# Mutating a Nanobody Against a Winged Helix-Turn-Helix Regulator

## The target and its site

The target is a winged helix-turn-helix transcriptional regulator from an unclassified Romboutsia, and the chain used here may be only one domain of it. Proteins of this family typically bind DNA.

Target sequence: MKVNINVLGLDVNRDIDEIRIYHLIMQLIYKYDELEVSVALRELAEYTNLSLKKVRRIVDKLEQMEIIEIKRGKGKGSANTYKLKMD

The binder is a nanobody, a single antibody domain that contacts its target mainly through three loops, CDR1 to CDR3. Residues are numbered sequentially along each chain, not by an antibody scheme.

Starting binder sequence: QVQLQESGGGLVQAGGSLRLSCAASGHTSSLRIMGWFRQAPGKEREFVGAINLRDGSTSYADSVKDRFTISRDNAKNTVYLEMNNLKPEDTAVYYCAAGLFVLEGKSPLKYYDYWGQGTQVTVSS

Modelled complex:
């Protein structure tokens, strides 16, 4: 398994919730032996006990940092599809 | 680990009704979704319907929509499949399944972590 060096930009104290969301996405991808995972933001929020607003900001931040790729769902409440960005 | 036990299968005449039960035991507090699948002879296992164990929302395959209803008990360890207006095409082995995560996708089979042994439903004309 290759580690995306951009993950090193997350500080273990300041960015703990970003690390938790990234880990959950990675866990789902590897658990089901897939290249990507489709899951609603509110499911991510519930699994991590974070607010929906915070999870939305976190996934956007992880995308901006080139840690993940996001294919947005079409409607309100629709699942986004997440892919780990390698390299 | 989680164990799933289906019950309530049997022989019924077309137009009749049948209620299946699935009891979950073991480490059930981690379960997030329970669902039903079926497999007719010579066919692939197909999705019938599911219930989100946290909010109670349900989803169904188009072929059974309006005829089948999924519900659960208060302890959320048992789910039911109420089948009405049964047709010979509903003849299959029915499987209960449970998952640790609520995921979306075109082939939902892979997102269920635990499976029952199945119960036969036979609809005669």
């Amino acid at each position: 398994m290759k580690v995306n060096i951009n993950v090193l930009g997350l500080d273990v104290n300041r960015d703990i919730d970003e690390i938790r969301i990234y880990h959950l996405i990675m866990q789902l991808i590897y658990k089901y032996d897939e290249l990507e995972v489709s899951v609603a933001l509110r499911e991510l929020a519930e699994y991590t006990n974070l607010s929906l607003k915070k999870v939305r900001r976190i996934v956007d931040k992880l995308e901006q940092m080139e840690i993940i790729e996001i294919k947005r769902g079409k409607g309100k409440g629709s699942a986004n599809t997440y892919k780990l960005k390698m390299d | 680990q989680v164990q799933l036990q289906e019950s309530g299968g049997g022989l019924v005449q077309a137009g009749g009704s049948l209620r299946l039960s699935c009891a979950a035991s073991g480490h059930t507090s981690s379960l997030r979704i329970m669902g039903w699948f079926r497999q007719a002879p010579g066919k692939e296992r197909e999705f019938v319907g599911a219930i989100n164990l946290r909010d109670g929302s349900t989803s169904y395959a188009d072929s059974v929509k309006d005829r089948f209803t999924i519900s659960r008990d208060n302890a959320k360890n048992t789910v039911y499949l109420e089948m009405n207006n049964l047709k010979p095409e509903d003849t299959a082995v029915y499987y209960c399944a449970a998952g640790l995560f609520v995921l979306e996708g075109k082939s939902p089979l892979k997102y269920y972590d635990y499976w029952g042994q199945g119960t036969q439903v036979t609809v005669s004309s």

The target's site combines three kinds of surface. Its helices supply greasy and aromatic residues (Leu24, Leu28, Tyr32, Tyr47) and charged ones (Lys31, Glu43, Glu46). A strand adds Val37, Ser38 and Val39, and loops add Asp33, Glu34 and Ala79.

In the starting binder, CDR3 does most of the work. Phe101 and Leu103 cover the greasy patch, Lys110 and Tyr111 engage the target's Glu34, and Asp113 pairs with its Lys31. In CDR2, Arg54 faces the target's Glu43 and Glu46. The structures and the effects on binding are alike computed by a prediction model; they are plausible estimates, and nothing here has been measured.

Each candidate below is built on the best design so far and compared with it.

## Leucine 103 to valine, aspartate 113 to tryptophan

The leucine 103 to valine and aspartate 113 to tryptophan mutations, made together, are predicted to compromise affinity for the target severely. The starting design is kept. In CDR3, the binder's Leu103 nestles against the target's Tyr32, Val37 and Val39, while Asp113 forms a salt bridge with Lys31 and a hydrogen bond to Tyr32. Neither replacement has a reliably modelled contact. Tryptophan carries no charge to pair with Lys31, which probably contributes.

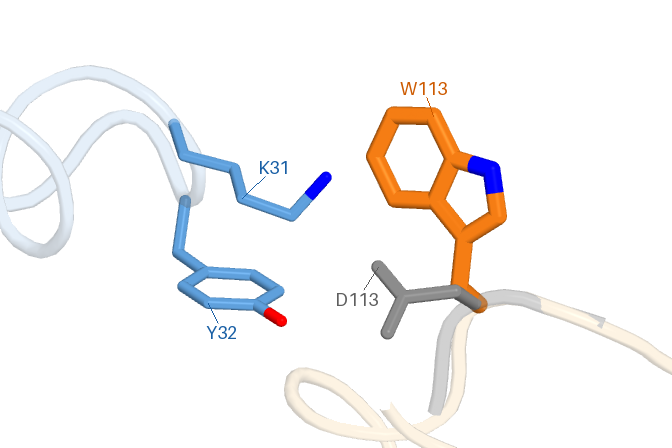
Close-up of aspartate 113 to tryptophan, laid onto the earlier design's pose, with the old side chain in gray, the new one in orange and the target's Lys31 and Tyr32 in blue. Only one of the repeated predictions is pictured each time, with dashes for its possible hydrogen bonds; the text follows the consensus of the predictions, so the two can differ.

## Valine 102 to methionine, leucine 103 to tryptophan, glutamate 104 to isoleucine

The variant with valine 102 to methionine, leucine 103 to tryptophan and glutamate 104 to isoleucine is predicted to show far weaker binding than the best design so far, which stays unchanged. These are three neighbours in CDR3. Val102 touches the target's Glu43 and its backbone hydrogen-bonds to Tyr47; Leu103 fills the greasy patch; Glu104 pairs backbone to backbone with Ser38 and rests on Ala79. None of these contacts can be confirmed in the variant. Tryptophan is much larger than leucine and may not fit, but the three changes cannot be separated.

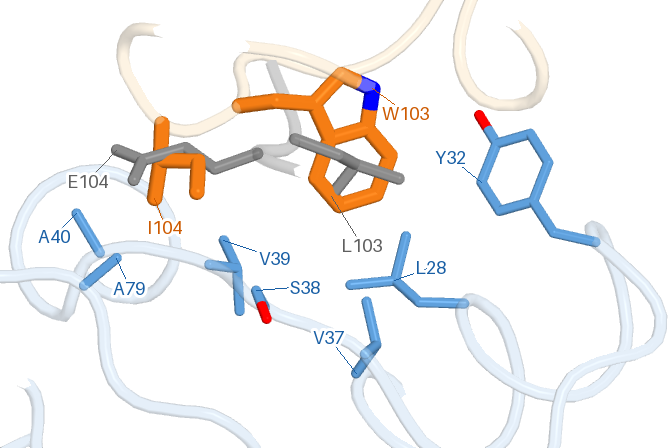
Close-up of leucine 103 to tryptophan and glutamate 104 to isoleucine, with the target's Leu28, Tyr32, Val37, Ser38, Val39, Ala40 and Ala79.

## Phenylalanine 101 to tyrosine, leucine 103 to tyrosine, aspartate 113 to asparagine

For phenylalanine 101 to tyrosine, leucine 103 to tyrosine and aspartate 113 to asparagine, the predicted outcome is a binder far looser than the best design so far. The starting design remains the reference. The binder's Phe101 lies in CDR3 against the target's Leu28, Lys31, Tyr32 and Tyr47. No replacement at the three positions is placed reliably. Asparagine resembles aspartate in size but lacks its charge, so a lost salt bridge to Lys31 is one plausible cause.

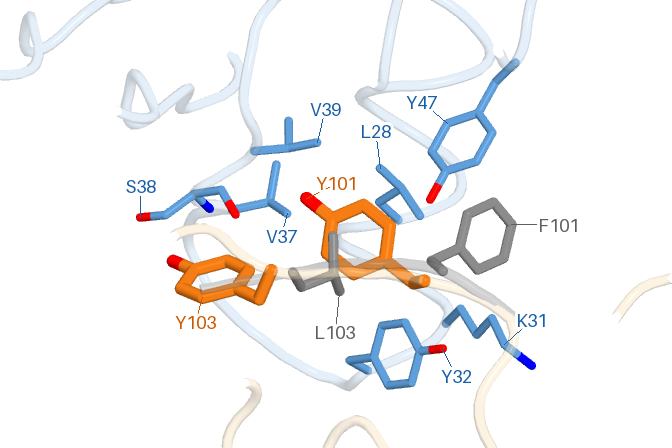
Close-up of phenylalanine 101 to tyrosine and leucine 103 to tyrosine, laid onto the earlier design's pose, with the target's Leu28, Lys31, Tyr32, Val37, Ser38, Val39 and Tyr47.

## Arginine 54 to isoleucine, valine 102 to phenylalanine

The arginine 54 to isoleucine, valine 102 to phenylalanine mutant should, by prediction, bind the target far less avidly than the best design so far, and it is not carried forward. The binder's Arg54, in CDR2, forms salt bridges with the target's Glu43 and Glu46; Val102 sits beside Glu43. Neither new side chain has a dependable contact. Isoleucine cannot answer the two negative charges, a likely part of the loss.

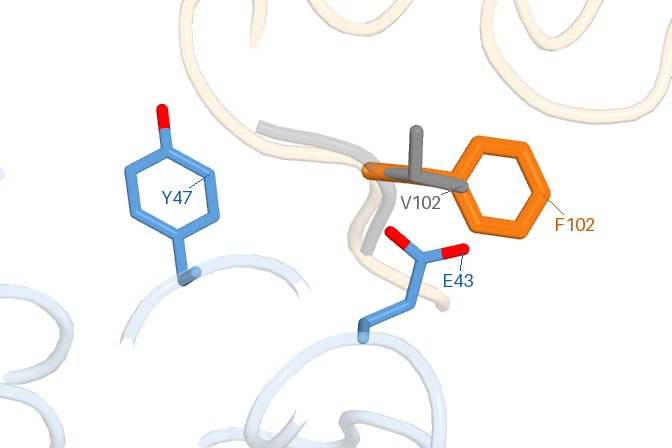
Close-up of valine 102 to phenylalanine, with the target's Glu43 and Tyr47.

## Arginine 32 to asparagine, phenylalanine 101 to tyrosine

Relative to the best design so far, arginine 32 to asparagine with phenylalanine 101 to tyrosine is predicted to bind better. Both mutations are carried forward. In CDR1, Arg32 lies against the target's Tyr47, whereas Asn32 only grazes it. In CDR3, Tyr101 keeps all the partners of Phe101: the target's Leu28, Lys31, Tyr32 and Tyr47. These contacts do not explain the gain, and the two mutations cannot be credited separately. Tyrosine 101 does, however, now look an unlikely cause of the earlier failure that included it.

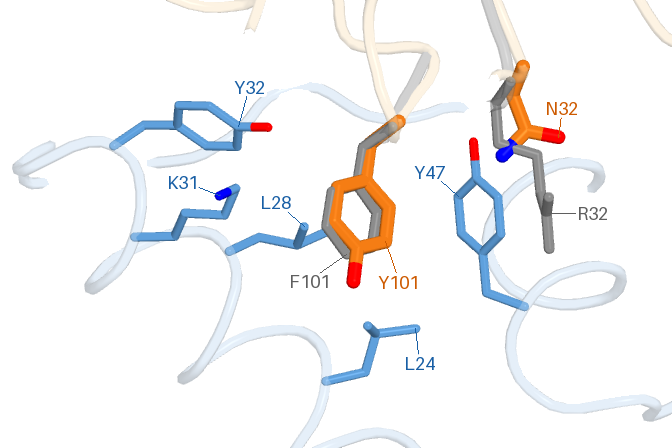
Close-up of phenylalanine 101 to tyrosine and arginine 32 to asparagine, with the target's Leu24, Leu28, Lys31, Tyr32 and Tyr47.

## Asparagine 52 to histidine, tyrosine 111 to tryptophan

The asparagine 52 to histidine and tyrosine 111 to tryptophan mutations together are predicted to compromise affinity for the target badly, so the best design so far stands. The binder's Asn52, in CDR2, hydrogen-bonds to the target's Glu43. Tyr111, in CDR3, lies against Tyr32 and Glu34 and hydrogen-bonds to Glu34. Neither replacement has a trustworthy modelled contact. Tryptophan is bulkier and lacks tyrosine's hydroxyl, which may matter beside Glu34.

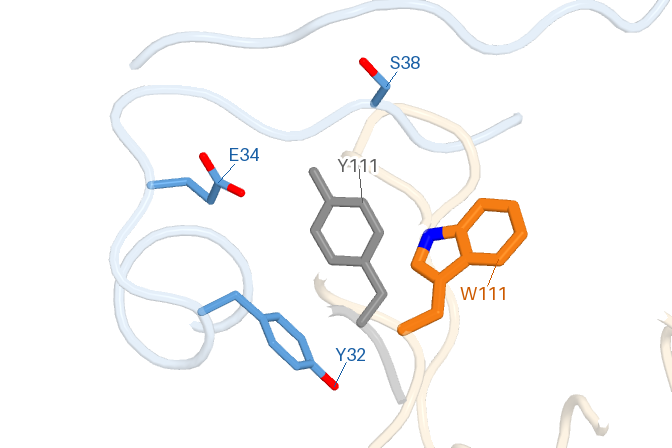
Close-up of tyrosine 111 to tryptophan, laid onto the earlier design's pose, with the target's Tyr32, Glu34 and Ser38.

## Asparagine 52 to histidine, leucine 100 to proline, tyrosine 111 to tryptophan

The variant with asparagine 52 to histidine, leucine 100 to proline and tyrosine 111 to tryptophan is expected to show far weaker binding than the best design so far, which is retained. This is the previous pair plus a change at Leu100, a CDR3 residue of the binder that makes only slight contact with the target's Lys31 and Tyr47. Again no new contact is modelled dependably. The shared tryptophan may be at fault, but this candidate does not isolate it.

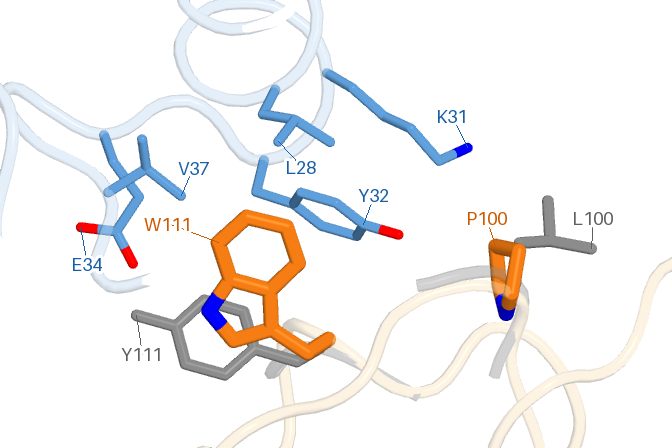
Close-up of tyrosine 111 to tryptophan and leucine 100 to proline, laid onto the earlier design's pose, with the target's Leu28, Lys31, Tyr32, Glu34 and Val37.

## Leucine 100 to proline, lysine 106 to isoleucine

For leucine 100 to proline with lysine 106 to isoleucine, the predicted outcome is a binder looser than the best design so far, though not drastically so. The pair is dropped. Pro100 makes light contact with the target's Tyr32 and Tyr47, where Leu100 grazes Lys31 and Tyr47. Residue 106, also in CDR3, has no lasting contact before or after. The binder's Asp113 loses its hydrogen bond to Tyr32. These shifts are small and do not clearly account for the result.

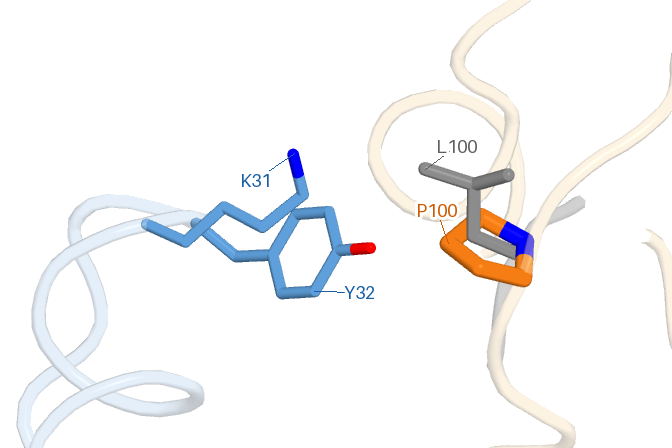
Close-up of leucine 100 to proline, with the target's Lys31 and Tyr32.

## Asparagine 32 to threonine, leucine 103 to phenylalanine, tyrosine 111 to phenylalanine

The asparagine 32 to threonine, leucine 103 to phenylalanine, tyrosine 111 to phenylalanine mutant should, by prediction, bind the target far less avidly than the best design so far. That design is unchanged. Asn32 has little contact to lose, but the binder's Leu103 and Tyr111 both hold substantial ones, and none is recovered reliably. Phenylalanine 111 keeps the aromatic ring but cannot make a side-chain hydrogen bond to the target's Glu34, which may be part of the cost.

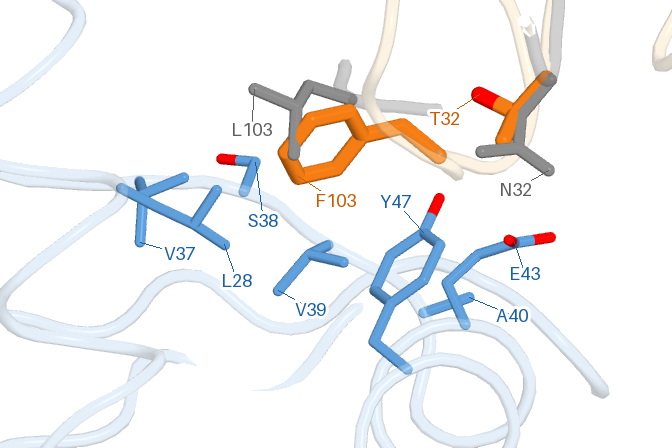
Close-up of leucine 103 to phenylalanine and asparagine 32 to threonine, laid onto the earlier design's pose, with the target's Leu28, Val37, Ser38, Val39, Ala40, Glu43 and Tyr47.

## Asparagine 32 to phenylalanine, valine 102 to alanine

Relative to the best design so far, asparagine 32 to phenylalanine with valine 102 to alanine is predicted to bind far worse, and neither mutation is kept. The binder's Asn32 grazes the target's Tyr47; Val102 touches Glu43 and hydrogen-bonds to Tyr47 through its backbone. Neither position has a confidently modelled contact afterwards. Alanine is smaller than valine and offers less surface, but the large phenylalanine in CDR1 could equally be responsible.

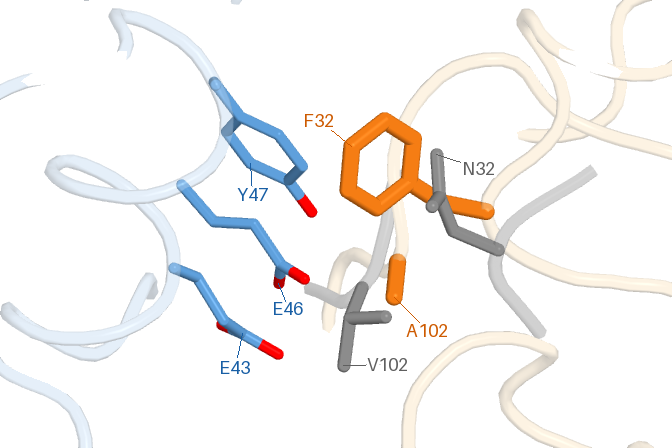
Close-up of valine 102 to alanine and asparagine 32 to phenylalanine, with the target's Glu43, Glu46 and Tyr47.

## Arginine 54 to serine, tyrosine 101 to phenylalanine, glycine 105 to phenylalanine

The arginine 54 to serine, tyrosine 101 to phenylalanine and glycine 105 to phenylalanine mutations together are predicted to compromise affinity for the target severely. The best design so far is kept. Arg54 forms a salt bridge with the target's Glu43 and lies along Glu46, while Gly105, in CDR3, has no stable contact. Nothing is placed reliably in the variant. Phenylalanine 101 was already present in the starting binder, so the lost charge at 54 or the added bulk at 105 is the likelier problem.

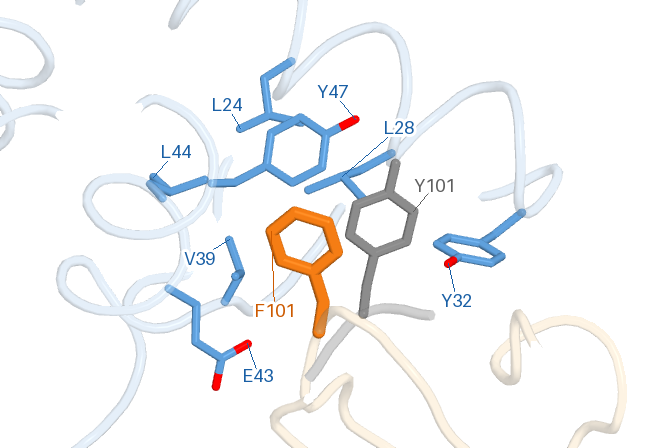
Close-up of tyrosine 101 to phenylalanine, with the target's Leu24, Leu28, Tyr32, Val39, Glu43, Leu44 and Tyr47.

## Arginine 54 to tryptophan, valine 102 to proline, aspartate 113 to glutamate

The variant with arginine 54 to tryptophan, valine 102 to proline and aspartate 113 to glutamate is predicted to show far weaker binding than the best design so far, which is not replaced. All three positions lose their dependable contacts: Arg54 with the target's Glu43 and Glu46, Val102 with Glu43 and Tyr47, and Asp113 with Lys31 and Tyr32. Glutamate keeps the negative charge, so the uncharged tryptophan at 54 is an easier suspect, though not an isolated one.

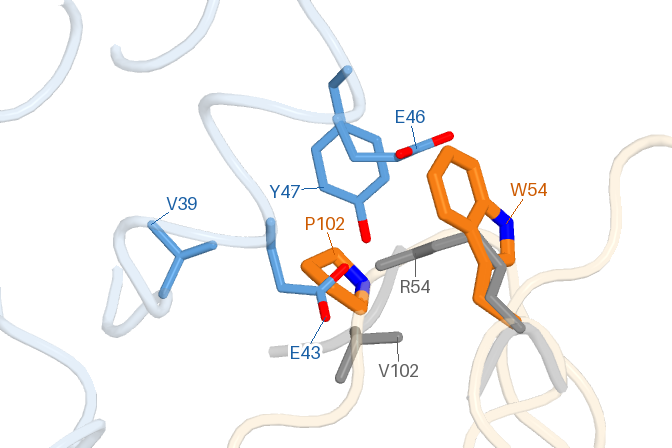
Close-up of arginine 54 to tryptophan and valine 102 to proline, laid onto the earlier design's pose, with the target's Val39, Glu43, Glu46 and Tyr47.

## Arginine 54 to tyrosine, aspartate 113 to glycine

For arginine 54 to tyrosine with aspartate 113 to glycine, the predicted outcome is a binder far looser than the best design so far. Nothing is carried forward. The mutations remove the binder's positive partner for the target's Glu43 and its negative partner for Lys31, and no substitute contact is modelled with confidence. Losing two charged side chains at once is a reasonable explanation.

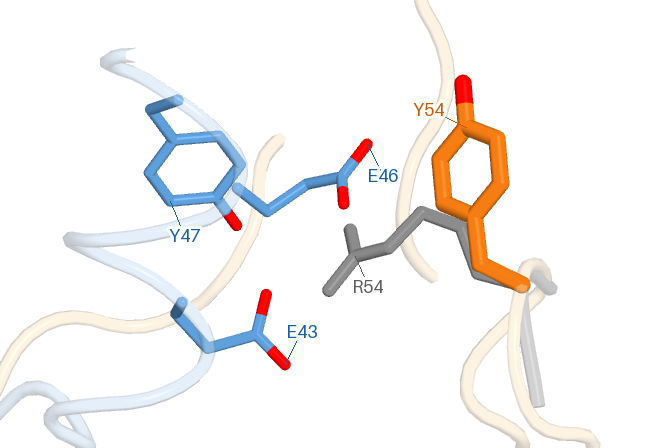
Close-up of arginine 54 to tyrosine, laid onto the earlier design's pose, with the target's Glu43, Glu46 and Tyr47.

## Leucine 100 to lysine, tyrosine 101 to methionine, tyrosine 111 to tryptophan

The leucine 100 to lysine, tyrosine 101 to methionine, tyrosine 111 to tryptophan mutant should, by prediction, bind the target far less avidly than the best design so far, which survives intact. The binder's Leu100 only grazes the target, but Tyr101 covers Leu28, Lys31, Tyr32 and Tyr47, and Tyr111 holds Tyr32 and Glu34. No replacement contact is reliable. Methionine is greasy but not aromatic, which may suit this tyrosine-lined surface less well.

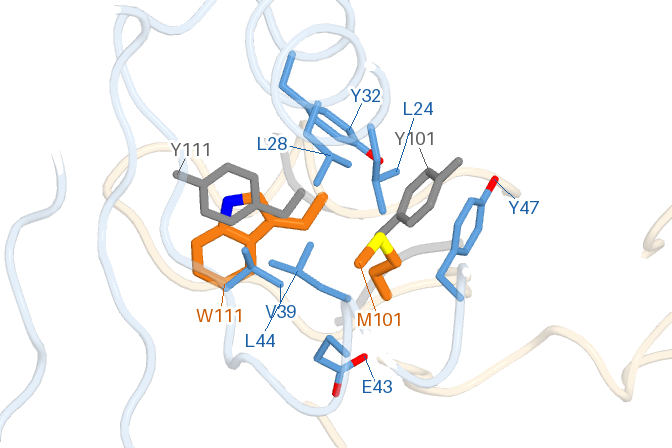
Close-up of tyrosine 101 to methionine and tyrosine 111 to tryptophan, with the target's Leu24, Leu28, Tyr32, Val39, Glu43, Leu44 and Tyr47.

## Asparagine 52 to histidine, glycine 105 to aspartate, proline 108 to arginine

Relative to the best design so far, asparagine 52 to histidine, glycine 105 to aspartate and proline 108 to arginine together are predicted to bind better, and all three are carried forward. His52 keeps the hydrogen bond to the target's Glu43 and adds contact with it. In CDR3, Pro108 touches nothing lastingly, whereas Arg108 forms a salt bridge with Glu34; Asp105, like Gly105, has no stable contact.

Elsewhere in the binder, Leu103 reaches the target's Leu28, Glu104 touches Ser38, and the side chain of Lys110 hydrogen-bonds to the backbone of Tyr32. In exchange, Tyr101 loses Tyr32, Tyr111 keeps its hydrogen bond to Glu34 but no longer lies against it, and Asp113 loses its hydrogen bond to Tyr32. The new charge pairing at Glu34 is a plausible source of the gain, but the three mutations are not separated.

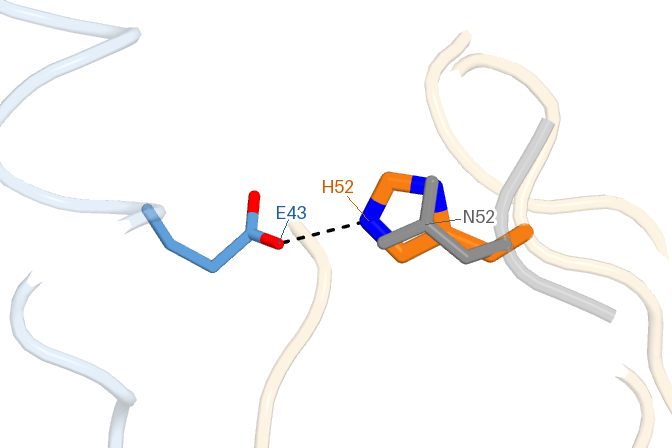
Close-up of asparagine 52 to histidine, with the target's Glu43.

## Arginine 108 to histidine, aspartate 113 to phenylalanine

The arginine 108 to histidine and aspartate 113 to phenylalanine mutations together are predicted to compromise affinity for the target severely, and the best design so far holds. Arg108 pairs with the target's Glu34 and Asp113 with Lys31; neither salt bridge has a confident replacement. Phenylalanine has no charge to offer Lys31, a likely contributor.

## Asparagine 32 to arginine, tyrosine 101 to proline, arginine 108 to proline

The variant with asparagine 32 to arginine, tyrosine 101 to proline and arginine 108 to proline is expected to show far weaker binding than the best design so far, which is kept. Arginine 32 and proline 108 restore residues of the starting binder. Proline 101 is new, and it replaces an aromatic side chain that lies against the target's Leu28, Lys31 and Tyr47. With no contact modelled reliably afterwards, losing that ring is the likelier cause.

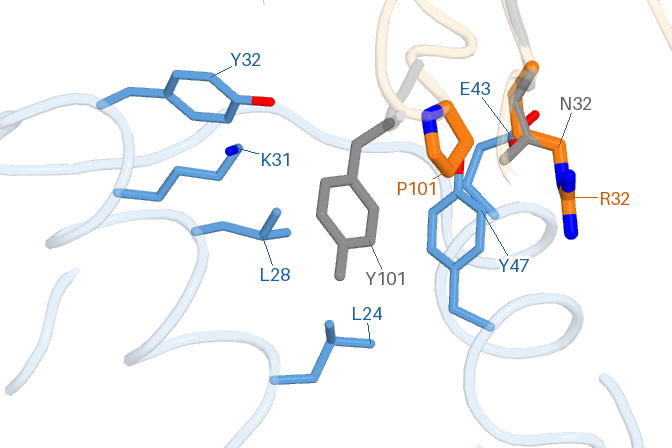
Close-up of tyrosine 101 to proline and asparagine 32 to arginine, laid onto the earlier design's pose, with the target's Leu24, Leu28, Lys31, Tyr32, Glu43 and Tyr47.

## Tyrosine 101 to glutamate, tyrosine 111 to arginine

For tyrosine 101 to glutamate with tyrosine 111 to arginine, the predicted outcome is a binder far looser than the best design so far. Both mutations are discarded. The binder's Tyr111 lies against the target's Tyr32 and hydrogen-bonds to Glu34. Arginine could in principle pair with Glu34, and glutamate with Lys31, yet neither contact is modelled dependably. Replacing two aromatic rings with charged chains probably costs greasy contact that the charges do not repay.

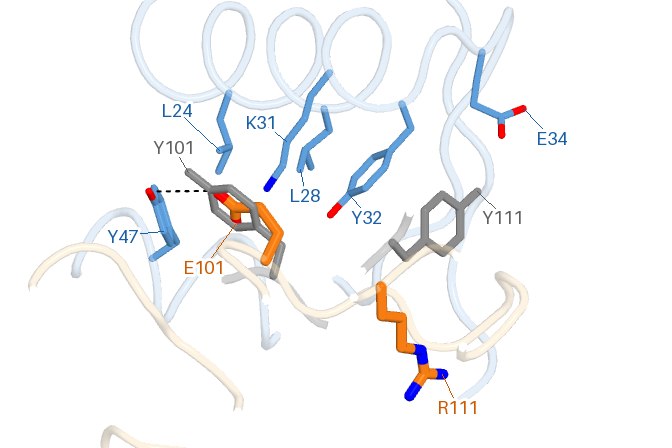
Close-up of tyrosine 101 to glutamate and tyrosine 111 to arginine, with the target's Leu24, Leu28, Lys31, Tyr32, Glu34 and Tyr47.

## Arginine 54 to proline, tyrosine 111 to serine

The arginine 54 to proline, tyrosine 111 to serine mutant should, by prediction, bind the target far less avidly than the best design so far, and it is not adopted. Here the losses are visible. Pro54 has no lasting contact, so the salt bridges to the target's Glu43 and Glu46 are gone, and Ser111 only brushes Tyr32. The binder's Leu103 also loses Leu28 and Val37, and Lys110 no longer lies against Glu34. Tyr101 gains Leu24, which evidently does not compensate. The missing charge and the missing ring both plausibly contribute.

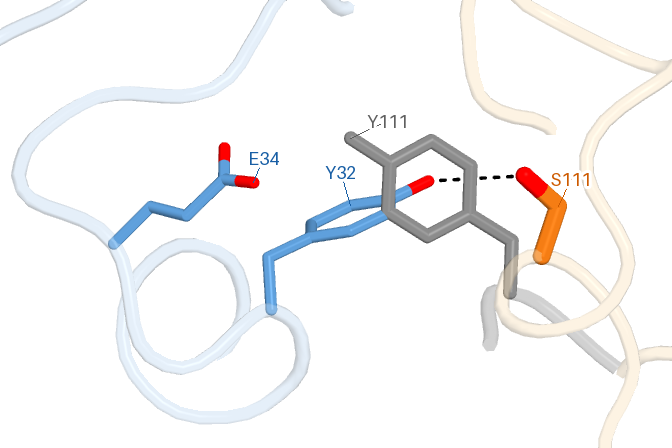
Close-up of tyrosine 111 to serine, with the target's Tyr32 and Glu34.

## The overall best design

The overall best design is the one that carries asparagine 32, histidine 52, tyrosine 101, aspartate 105 and arginine 108. It is predicted to bind far better than the starting binder, and its interface is modelled with confidence.

Best binder sequence: QVQLQESGGGLVQAGGSLRLSCAASGHTSSLNIMGWFRQAPGKEREFVGAIHLRDGSTSYADSVKDRFTISRDNAKNTVYLEMNNLKPEDTAVYYCAAGLYVLEDKSRLKYYDYWGQGTQVTVSS

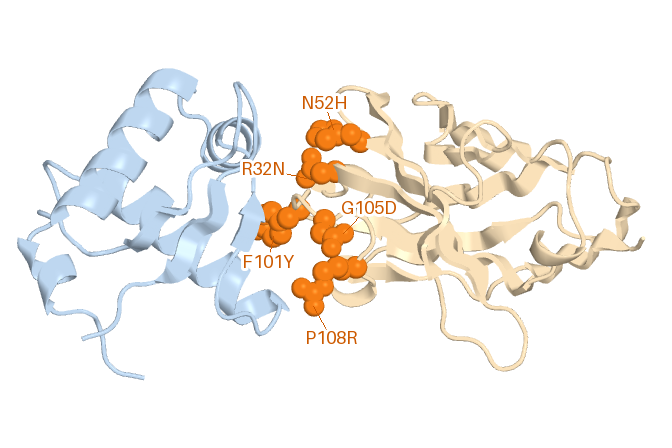
The whole final complex, with the target in pale blue, the binder in pale orange and the side chains that differ from the start as orange spheres.

## What this target wants from a binder

The predictions favor matching each patch of the target with its chemical complement. No mutation was tested alone, so these lessons remain provisional.

The acidic helix, with Glu43 and Glu46, favors a positive side chain at binder position 54. Isoleucine, serine, tryptophan, tyrosine and proline all lack that charge, and every candidate carrying one is predicted to fare far worse. Histidine at 52 is compatible with the best design and touches Glu43. Glu34 likewise appears to welcome positive partners, here Arg108 and Lys110.

The greasy and aromatic patch favors leucine at 103: candidates with the smaller valine or the larger phenylalanine, tyrosine or tryptophan all fail in the predictions. At 101 an aromatic residue seems best. Tyrosine belongs to the best design and phenylalanine served in the starting one, while methionine, proline and glutamate appear only in candidates predicted to be much weaker. Valine at 102 is also best left alone, since neither larger nor smaller replacements succeed in the company they were given.

Position 111 favors tyrosine, which combines a ring against Tyr32 with a hydrogen bond to Glu34. Tryptophan, phenylalanine, arginine and serine each lack part of that combination. Position 113 favors aspartate opposite Lys31. Even glutamate, which keeps the charge, appears in a failed candidate, though its companions may be to blame.

The predictions therefore advise against removing charges that face Glu43, Glu46, Glu34 or Lys31, and against resizing Leu103. Positions with little contact deserve caution too: asparagine at 32 and aspartate at 105 sit in designs with predicted gains for reasons the contacts do not reveal, whereas changes at Leu100 accompany only predicted losses.